The target is a transcriptional regulator of the ArsR family, or possibly one domain of it. Its site combines a helical surface with neighbouring strands and loops. The binder was a 93-residue helical miniprotein. All structures and binding effects described here were computed, not measured.

Target sequence: MTLTFIYGDVCIYTTMKIDDMCEIECKHEDTIEEVKSELPADDILLKVSETFKVFGDLTRLKILQALFRRELCVCDLTEVLEANQSTISHQLRILRQNNLVKFRKEGKMAYYSLADDHVEKIIEMGLEHAKE

Starting binder sequence: SNLSPEEQALEEFADKLFLAIMQALEKEFPDKQDVIDMFFLFFADNENILKVLIEDPEEFAKKAREYMKEEGISPEDTERGIELAVEALEELQ

Computed backbone of the complex, before any changes:
Amino acid sequence: MTLTFIYGDVCIYTTMKIDDMCEIECKHEDTIEEVKSELPADDILLKVSETFKVFGDLTRLKILQALFRRELCVCDLTEVLEANQSTISHQLRILRQNNLVKFRKEGKMAYYSLADDHVEKIIEMGLEHAKE
Amino acid sequence: SNLSPEEQALEEFADKLFLAIMQALEKEFPDKQDVIDMFFLFFADNENILKVLIEDPEEFAKKAREYMKEEGISPEDTERGIELAVEALEELQ
Repeated sequence: MTLTFIYGDVCIYTTMKIDDMCEIECKHEDTIEEVKSELPADDILLKVSETFKVFGDLTRLKILQALFRRELCVCDLTEVLEANQSTISHQLRILRQNNLVKFRKEGKMAYYSLADDHVEKIIEMGLEHAKE
Repeated sequence: SNLSPEEQALEEFADKLFLAIMQALEKEFPDKQDVIDMFFLFFADNENILKVLIEDPEEFAKKAREYMKEEGISPEDTERGIELAVEALEELQ
């Protein structure tokens, strides 16, 4: 006879050699239900997923890093990234449509910055993780 | 995003159109950065304006003329930029 023991959220089994059978049951039912109750709704996770896809481009990430705690115009960004203006303008449109950057108009100039503190934190944490 | 498949396709076409227009402006106005910047701002300030270009080029032209006049861009440069935008649309269709 084989006995299987479950202690709270940890799947533990102990085999006592009584019969010809050793069964392993590994279900953390309390943990599973807790995780299910804590998962965000799918529509929220989809939005997060789409946001990360926008971050997942090297050129866009370079633009976002260049705008970290500063404002730059398109002309500045073309020089920093050594890219043509149409390429930078296109990437800025994508970033703005996804609420990762904002701009303000001053005369004939558009000055870009990161949309909010959350975008700054995501960039900062991504760099910290990559440097570890 | 939360866009329908049809809305997503239109947005993707608008992205290609935007890039084509900016490339054309960059080539046409290499020494007139203010014209390029003002068309970029026009597209940025008017979120749906590329869809207007696709559906009603005359309304696009009207809005562009009003915007560029207010910002001090010459009528000549404005009309040339509008023409490039319409040509870019025709090339992509």

In the starting model, binder helix 1 lay along target Ser86, Ser89, His90 and Arg93. Helix 2 reached from target Gln85 and Val74 to the strand residues Phe103, Ala110 and Tyr112 and the loop residue Lys108, while helix 4 met target Lys105.

## Design 1: Asp34Glu

Asp34Glu, in binder helix 2, left the ranking essentially unchanged and was not kept. Aspartate had no steady partner, whereas the longer glutamate formed a salt bridge with target Lys108. Binder Glu26 meanwhile lost a hydrogen bond to the backbone of target Ser86, which may have offset any gain.

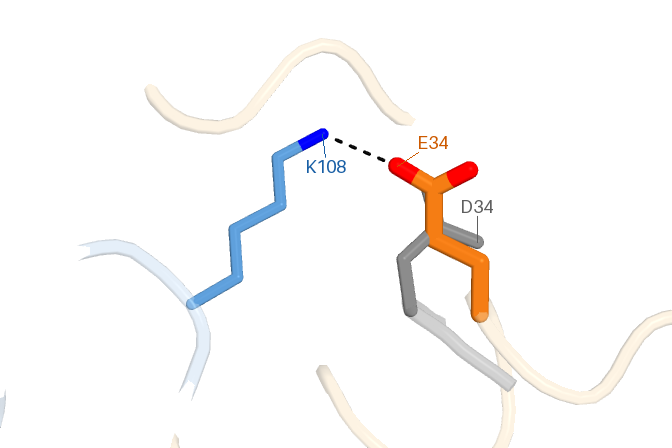
Asp34Glu beside target Lys108, with the old side chain in gray, the new one in orange and target residues in blue. In every panel, a dashed line is a polar contact in that particular model; only those that persist from model to model count as bonds in the text.

## Design 2: Met38Lys

Met38Lys, also in helix 2, ranked lower than the starting design. Methionine had rested against target Lys108, and the mutant could not be placed reliably. A positive charge beside that lysine is a plausible cause.

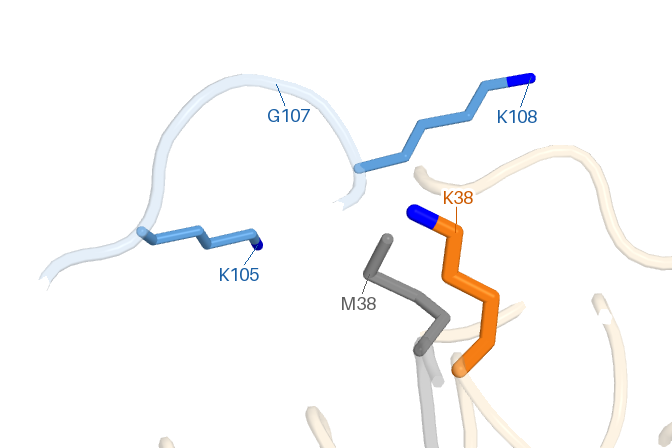
Met38Lys with target Lys105, Gly107 and Lys108.

## Design 3: Phe40Met

With Phe40Met in helix 2, the design ranked about level with the start and was set aside. Phenylalanine had touched target Val74, Ser89 and Tyr112. Methionine kept Val74 and Ser89, suggesting that nonpolar contact with Tyr112 added little.

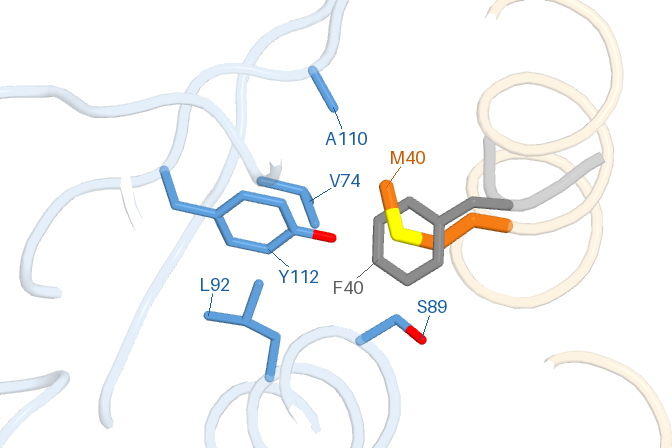
Phe40Met among target Val74, Ser89, Leu92, Ala110 and Tyr112.

## Design 4: Leu41Trp

Leu41Trp weakened the modelled interaction. This helix 2 leucine had sat against target Ala110, and tryptophan gave no dependable binding geometry. Its large, rigid ring may not fit against the strands.

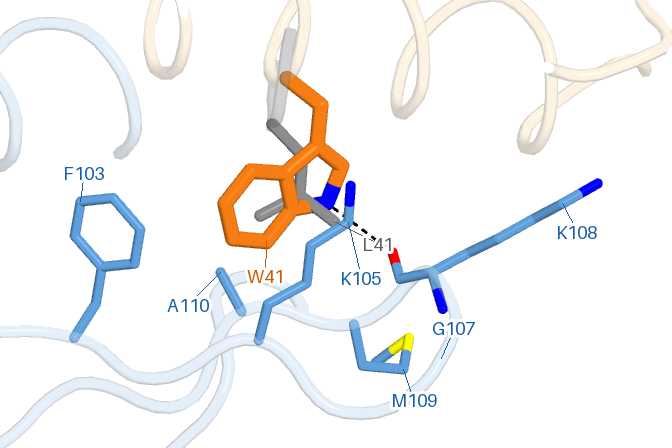
Leu41Trp with target Phe103, Lys105 and Gly107 through Ala110.

## Design 5: Leu19Ile

Leu19Ile, in helix 1, ranked worse than the start. Leucine had contacted target Ser86 and His90, but the mutant's placement was uncertain. Since the isomers are similarly hydrophobic, side-chain shape probably matters here.

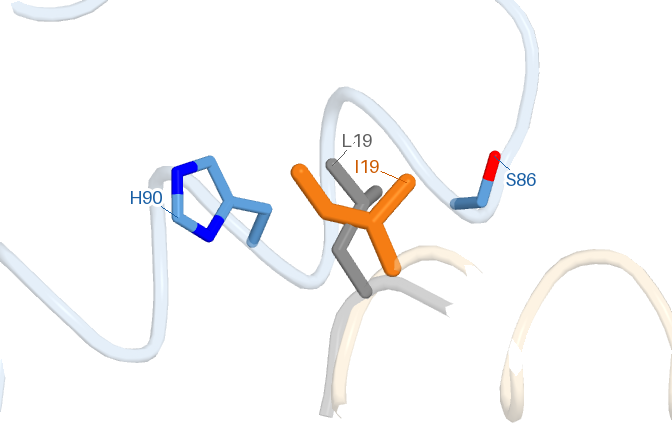
Leu19Ile next to target Ser86 and His90.

## Design 6: Phe40His

Phe40His made the modelled interaction much stronger and became the best design so far. Histidine preserved phenylalanine's contacts with target Val74, Ser89 and Tyr112 and added hydrogen bonds to Ser89 and Tyr112. A ring bearing polar nitrogens appears well suited to a patch lined with hydroxyl groups.

Elsewhere, binder Ile36 came against target Gln85, and binder Leu50 against target Arg93. Hydrogen bonds from binder Glu26 to the target Ser86 backbone and from binder Tyr67 to target Lys105 were lost.

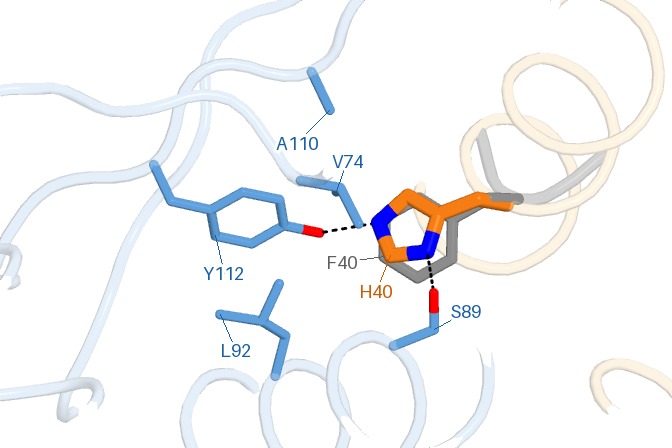
Phe40His among target Val74, Ser89, Leu92, Ala110 and Tyr112.

## Design 7: His40Leu

His40Leu ranked far below the Phe40His design. Leucine still touched target Val74 and Ser89, but it lost contact with Tyr112 and could not replace histidine's hydrogen bonds. Binder helix 1 also shed contacts with target Gln85, Ser86 and Ser89, and new links from binder Asp45 and Tyr67 to target Lys105 did not compensate. Together with the phenylalanine and methionine results, this points to hydrogen bonding as histidine's advantage.

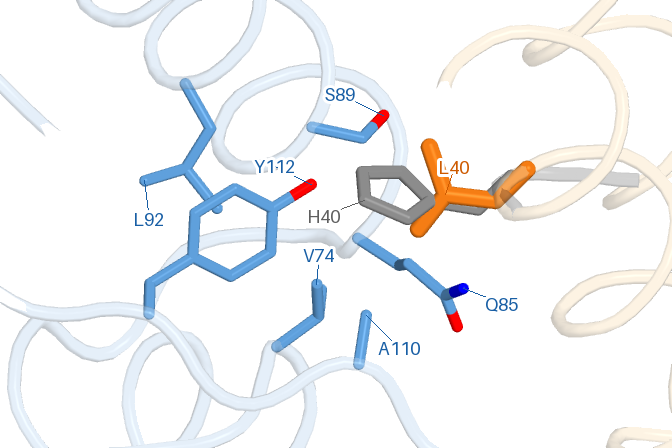
His40Leu with target Val74, Gln85, Ser89, Leu92, Ala110 and Tyr112.

## Design 8: Leu41Arg

Adding Leu41Arg to the Phe40His design weakened the modelled interaction sharply. In that background, leucine nestled among target Phe103, Lys105, Lys108, Met109 and Ala110. Arginine kept Lys105 and Ala110 and hydrogen-bonded to the Gly107 backbone, but brought its positive charge close to Lys105. That lysine's salt bridge switched from binder Glu71 to binder Asp45. Given the tryptophan result too, this spot seems to prefer a medium-sized nonpolar residue.

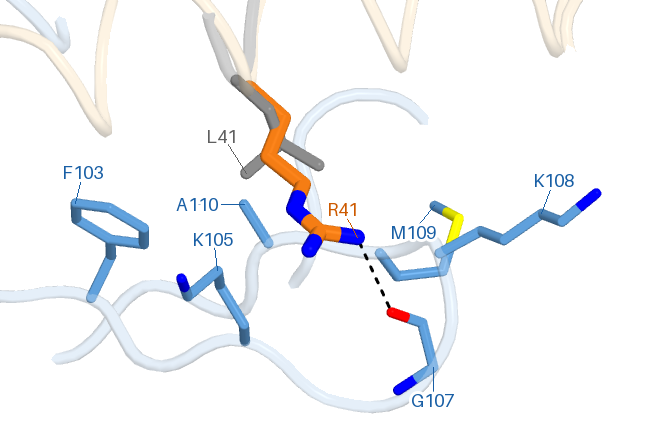
Leu41Arg with target Phe103, Lys105 and Gly107 through Ala110.

## Design 9: Glu47Ala

Glu47Ala, in the binder loop after helix 2, ranked lower than the best design so far. Glutamate had formed a salt bridge with target Arg96, whereas alanine made no lasting contact. Binder Leu41 also lost touch with target Met109. Removal of the charge pair is the simplest explanation.

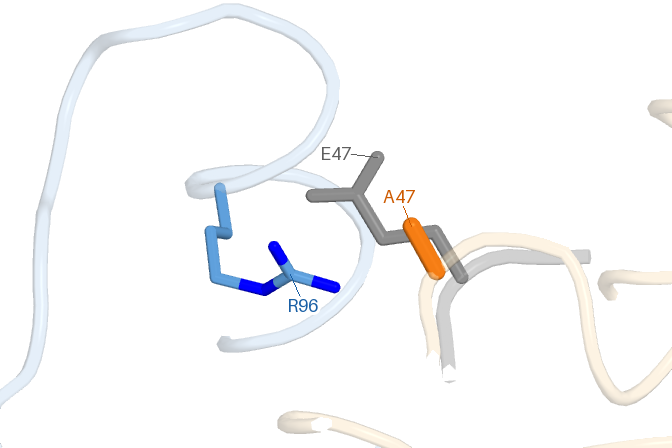
Glu47Ala beside target Arg96.

## Design 10: Leu19Arg

The modelled interaction became much weaker with Leu19Arg. Arginine retained leucine's contact with target His90 but not with Ser86, although binder Glu26 gained contacts with target Gln85 and the Ser86 backbone. As with isoleucine, the result suggests that leucine's particular fit against this helix is hard to replace.

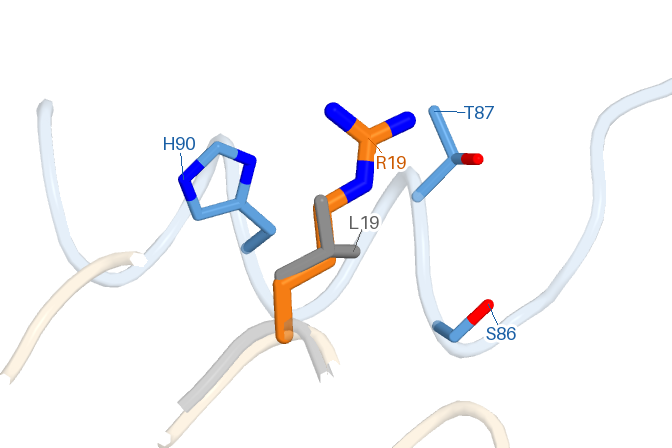
Leu19Arg near target Ser86, Thr87 and His90.

## Design 11: Asp45Glu

Asp45Glu, in helix 2, ranked higher and was carried forward with Phe40His as the best design so far. Aspartate had only grazed target Phe103 and Lys105, whereas glutamate lay against Phe103. The extra methylene probably let it reach the ring without changing the charge. Binder Asp15 also gained a hydrogen bond to target His90, while binder Gln33 lost contact with target Cys75, so the benefit may not be wholly local.

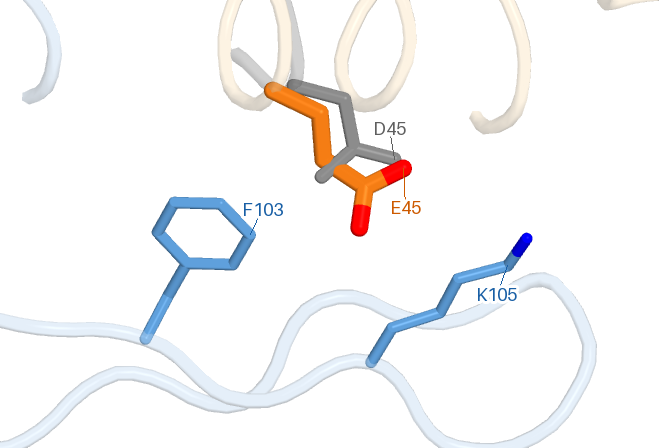
Asp45Glu beside target Phe103 and Lys105.

## Design 12: Met38Lys

Met38Lys, now added to the double mutant, ranked far worse than that design. Lysine exchanged methionine's packing against target Lys108 for a hydrogen bond to its backbone. Binder Asp34 lost the salt bridge it made with Lys108 in this background, and binder Leu41 lost contact with target Lys108 and Met109. In both backgrounds, then, this positively charged loop seemed to favor the neutral methionine.

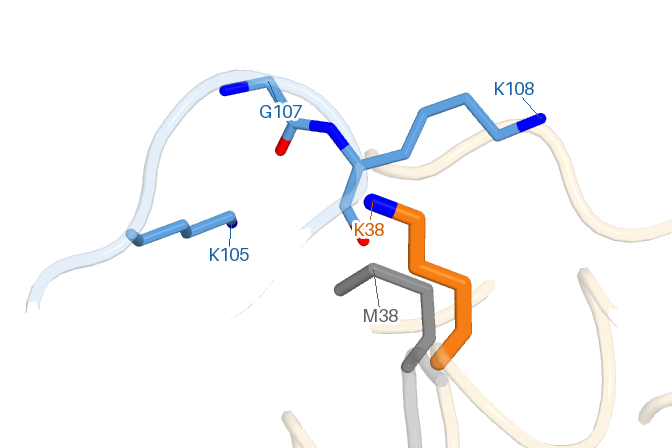
Met38Lys with target Lys105, Gly107 and Lys108.

## Design 13: Asp37Ser

Asp37Ser, in helix 2, made no clear difference to the ranking and was not retained. Aspartate's hydrogen bond to target Gln85 gave way to one between serine and the target Lys108 backbone. Binder Glu26 gained contact with target Gln85, and binder His40 with target Leu92. One small polar residue could apparently stand in for another.

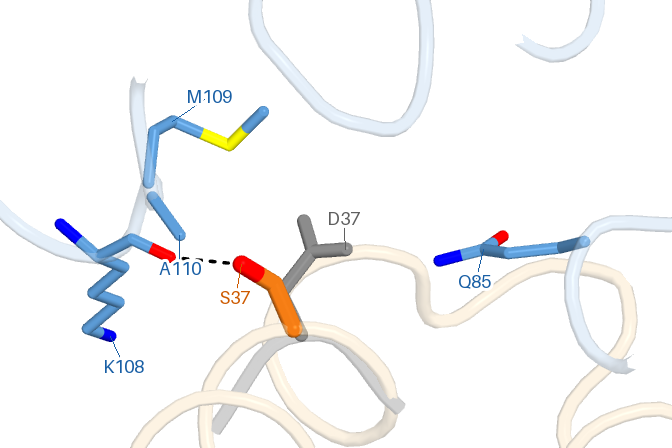
Asp37Ser with target Gln85, Lys108, Met109 and Ala110.

## Design 14: Gln23Phe

The modelled interaction held roughly steady with Gln23Phe, and the mutation was dropped. This helix 1 glutamine had leaned on target Ser86, which phenylalanine only brushed. Binder Glu26 and Gln33 picked up contacts with target Gln85 and Cys75, respectively. The ring seems to have found little surface to cover.

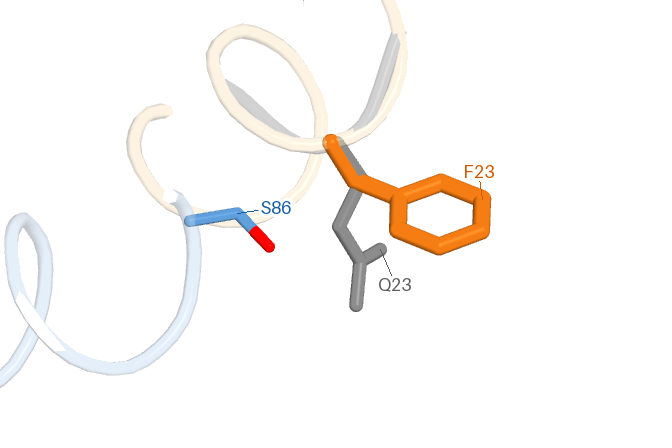
Gln23Phe next to target Ser86.

## Design 15: Asp37Tyr

Asp37Tyr ranked much lower than the double mutant. Tyrosine gave up the hydrogen bond to target Gln85, instead touching Val74 and Met109 and hydrogen-bonding to the Ala110 backbone. Binder Glu45 and Glu71 gained links to target Lys105 and Lys108, respectively. However, binder Leu19 and Gln23 lost contact with target Ser86, and binder Gln33 no longer bonded to target Gln85. Because serine was tolerated, the likelier problem was tyrosine's bulk shifting the binder away from the target helix.

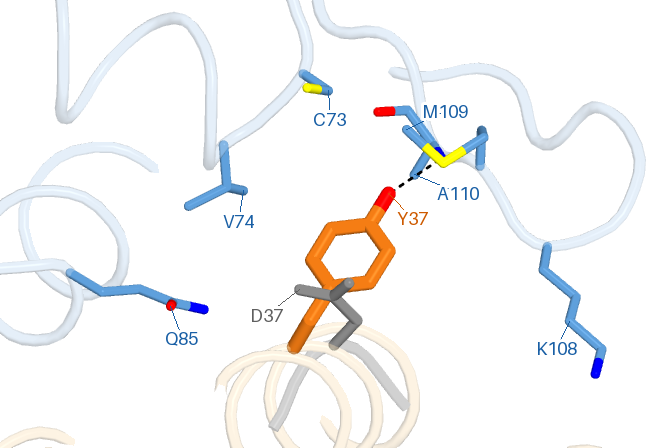
Asp37Tyr with target Cys73, Val74, Gln85, Lys108, Met109 and Ala110.

## Design 16: Ile36Thr

Ile36Thr, in helix 2, ranked about the same as the double mutant and was not adopted. Both side chains touched target Gln85, suggesting that this contact does not require a strongly hydrophobic residue. Binder Glu11 gained a salt bridge with target Arg93 and a hydrogen bond to Gln97, and binder His40 reached target Leu92. The contacts do not explain why these additions brought no benefit.

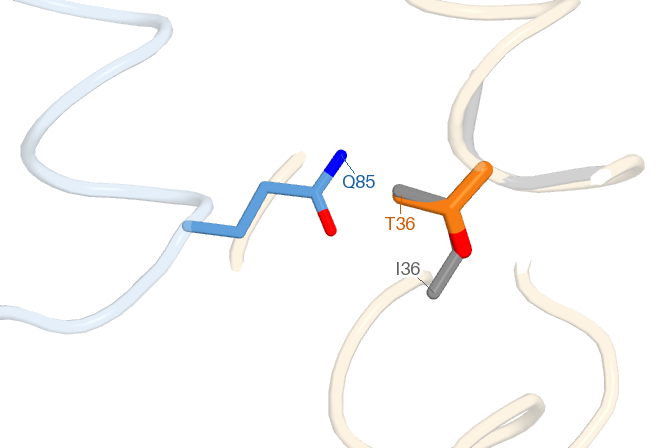
Ile36Thr beside target Gln85.

## Design 17: Asp15Tyr

Asp15Tyr, in helix 1, greatly weakened the modelled interaction. Aspartate had formed a salt bridge with target Arg93 while touching and hydrogen-bonding to His90. The mutant binder adopted a different pose, with tyrosine only skimming target Gly107 and Lys108. The small acid probably helped anchor helix 1, although lost charge and added bulk cannot be separated here.

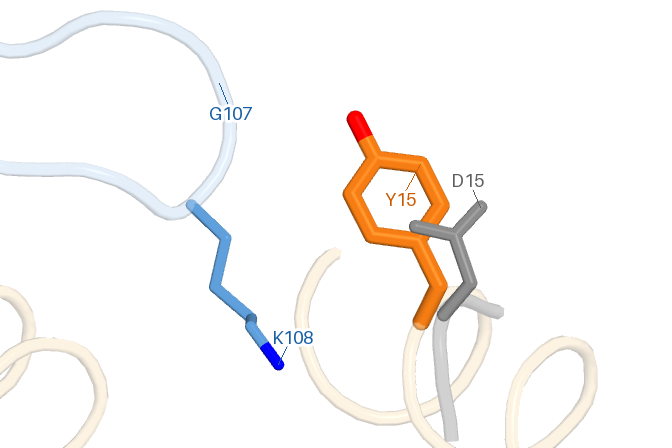
Asp15Tyr with target Gly107 and Lys108, the old binder superimposed on the new pose.

## The final design and the target's preferences

The best design overall carried Phe40His and Asp45Glu. It ranked far higher than the start, and its interface was predicted with confidence.

Final binder sequence: SNLSPEEQALEEFADKLFLAIMQALEKEFPDKQDVIDMFHLFFAENENILKVLIEDPEEFAKKAREYMKEEGISPEDTERGIELAVEALEELQ

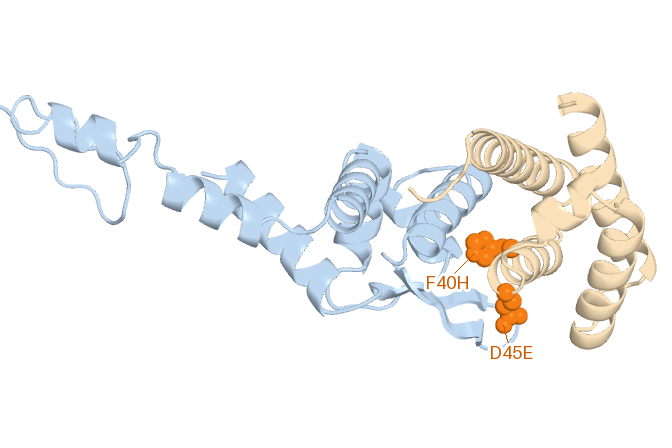
The final complex, with the target in pale blue, the binder in pale orange and the mutated side chains, His40 and Glu45, as orange spheres.

Above all, the predictions favor histidine at binder position 40, where it can both pack and hydrogen-bond against target Ser89 and Tyr112. Along the target's helical face, they favor aspartate at binder position 15, opposite His90 and Arg93, and leucine at 19, against Ser86 and His90. Binder Phe18, Met22 and Glu26 also lined this face but were not varied.

Toward the target's strands and loop, the preferred binder residues were methionine at 38, leucine at 41 and glutamate at 45, the last long enough to reach target Phe103. An acid at binder position 47 was favored for pairing with target Arg96, and position 37 accepted small polar side chains. Positions 23, 34 and 36 were indifferent to the substitutions tried.

The predictions argue against positive charge near target Lys105 and Lys108, bulky aromatics at binder positions 15, 37 and 41, isoleucine or arginine at 19, and a purely nonpolar side chain at 40.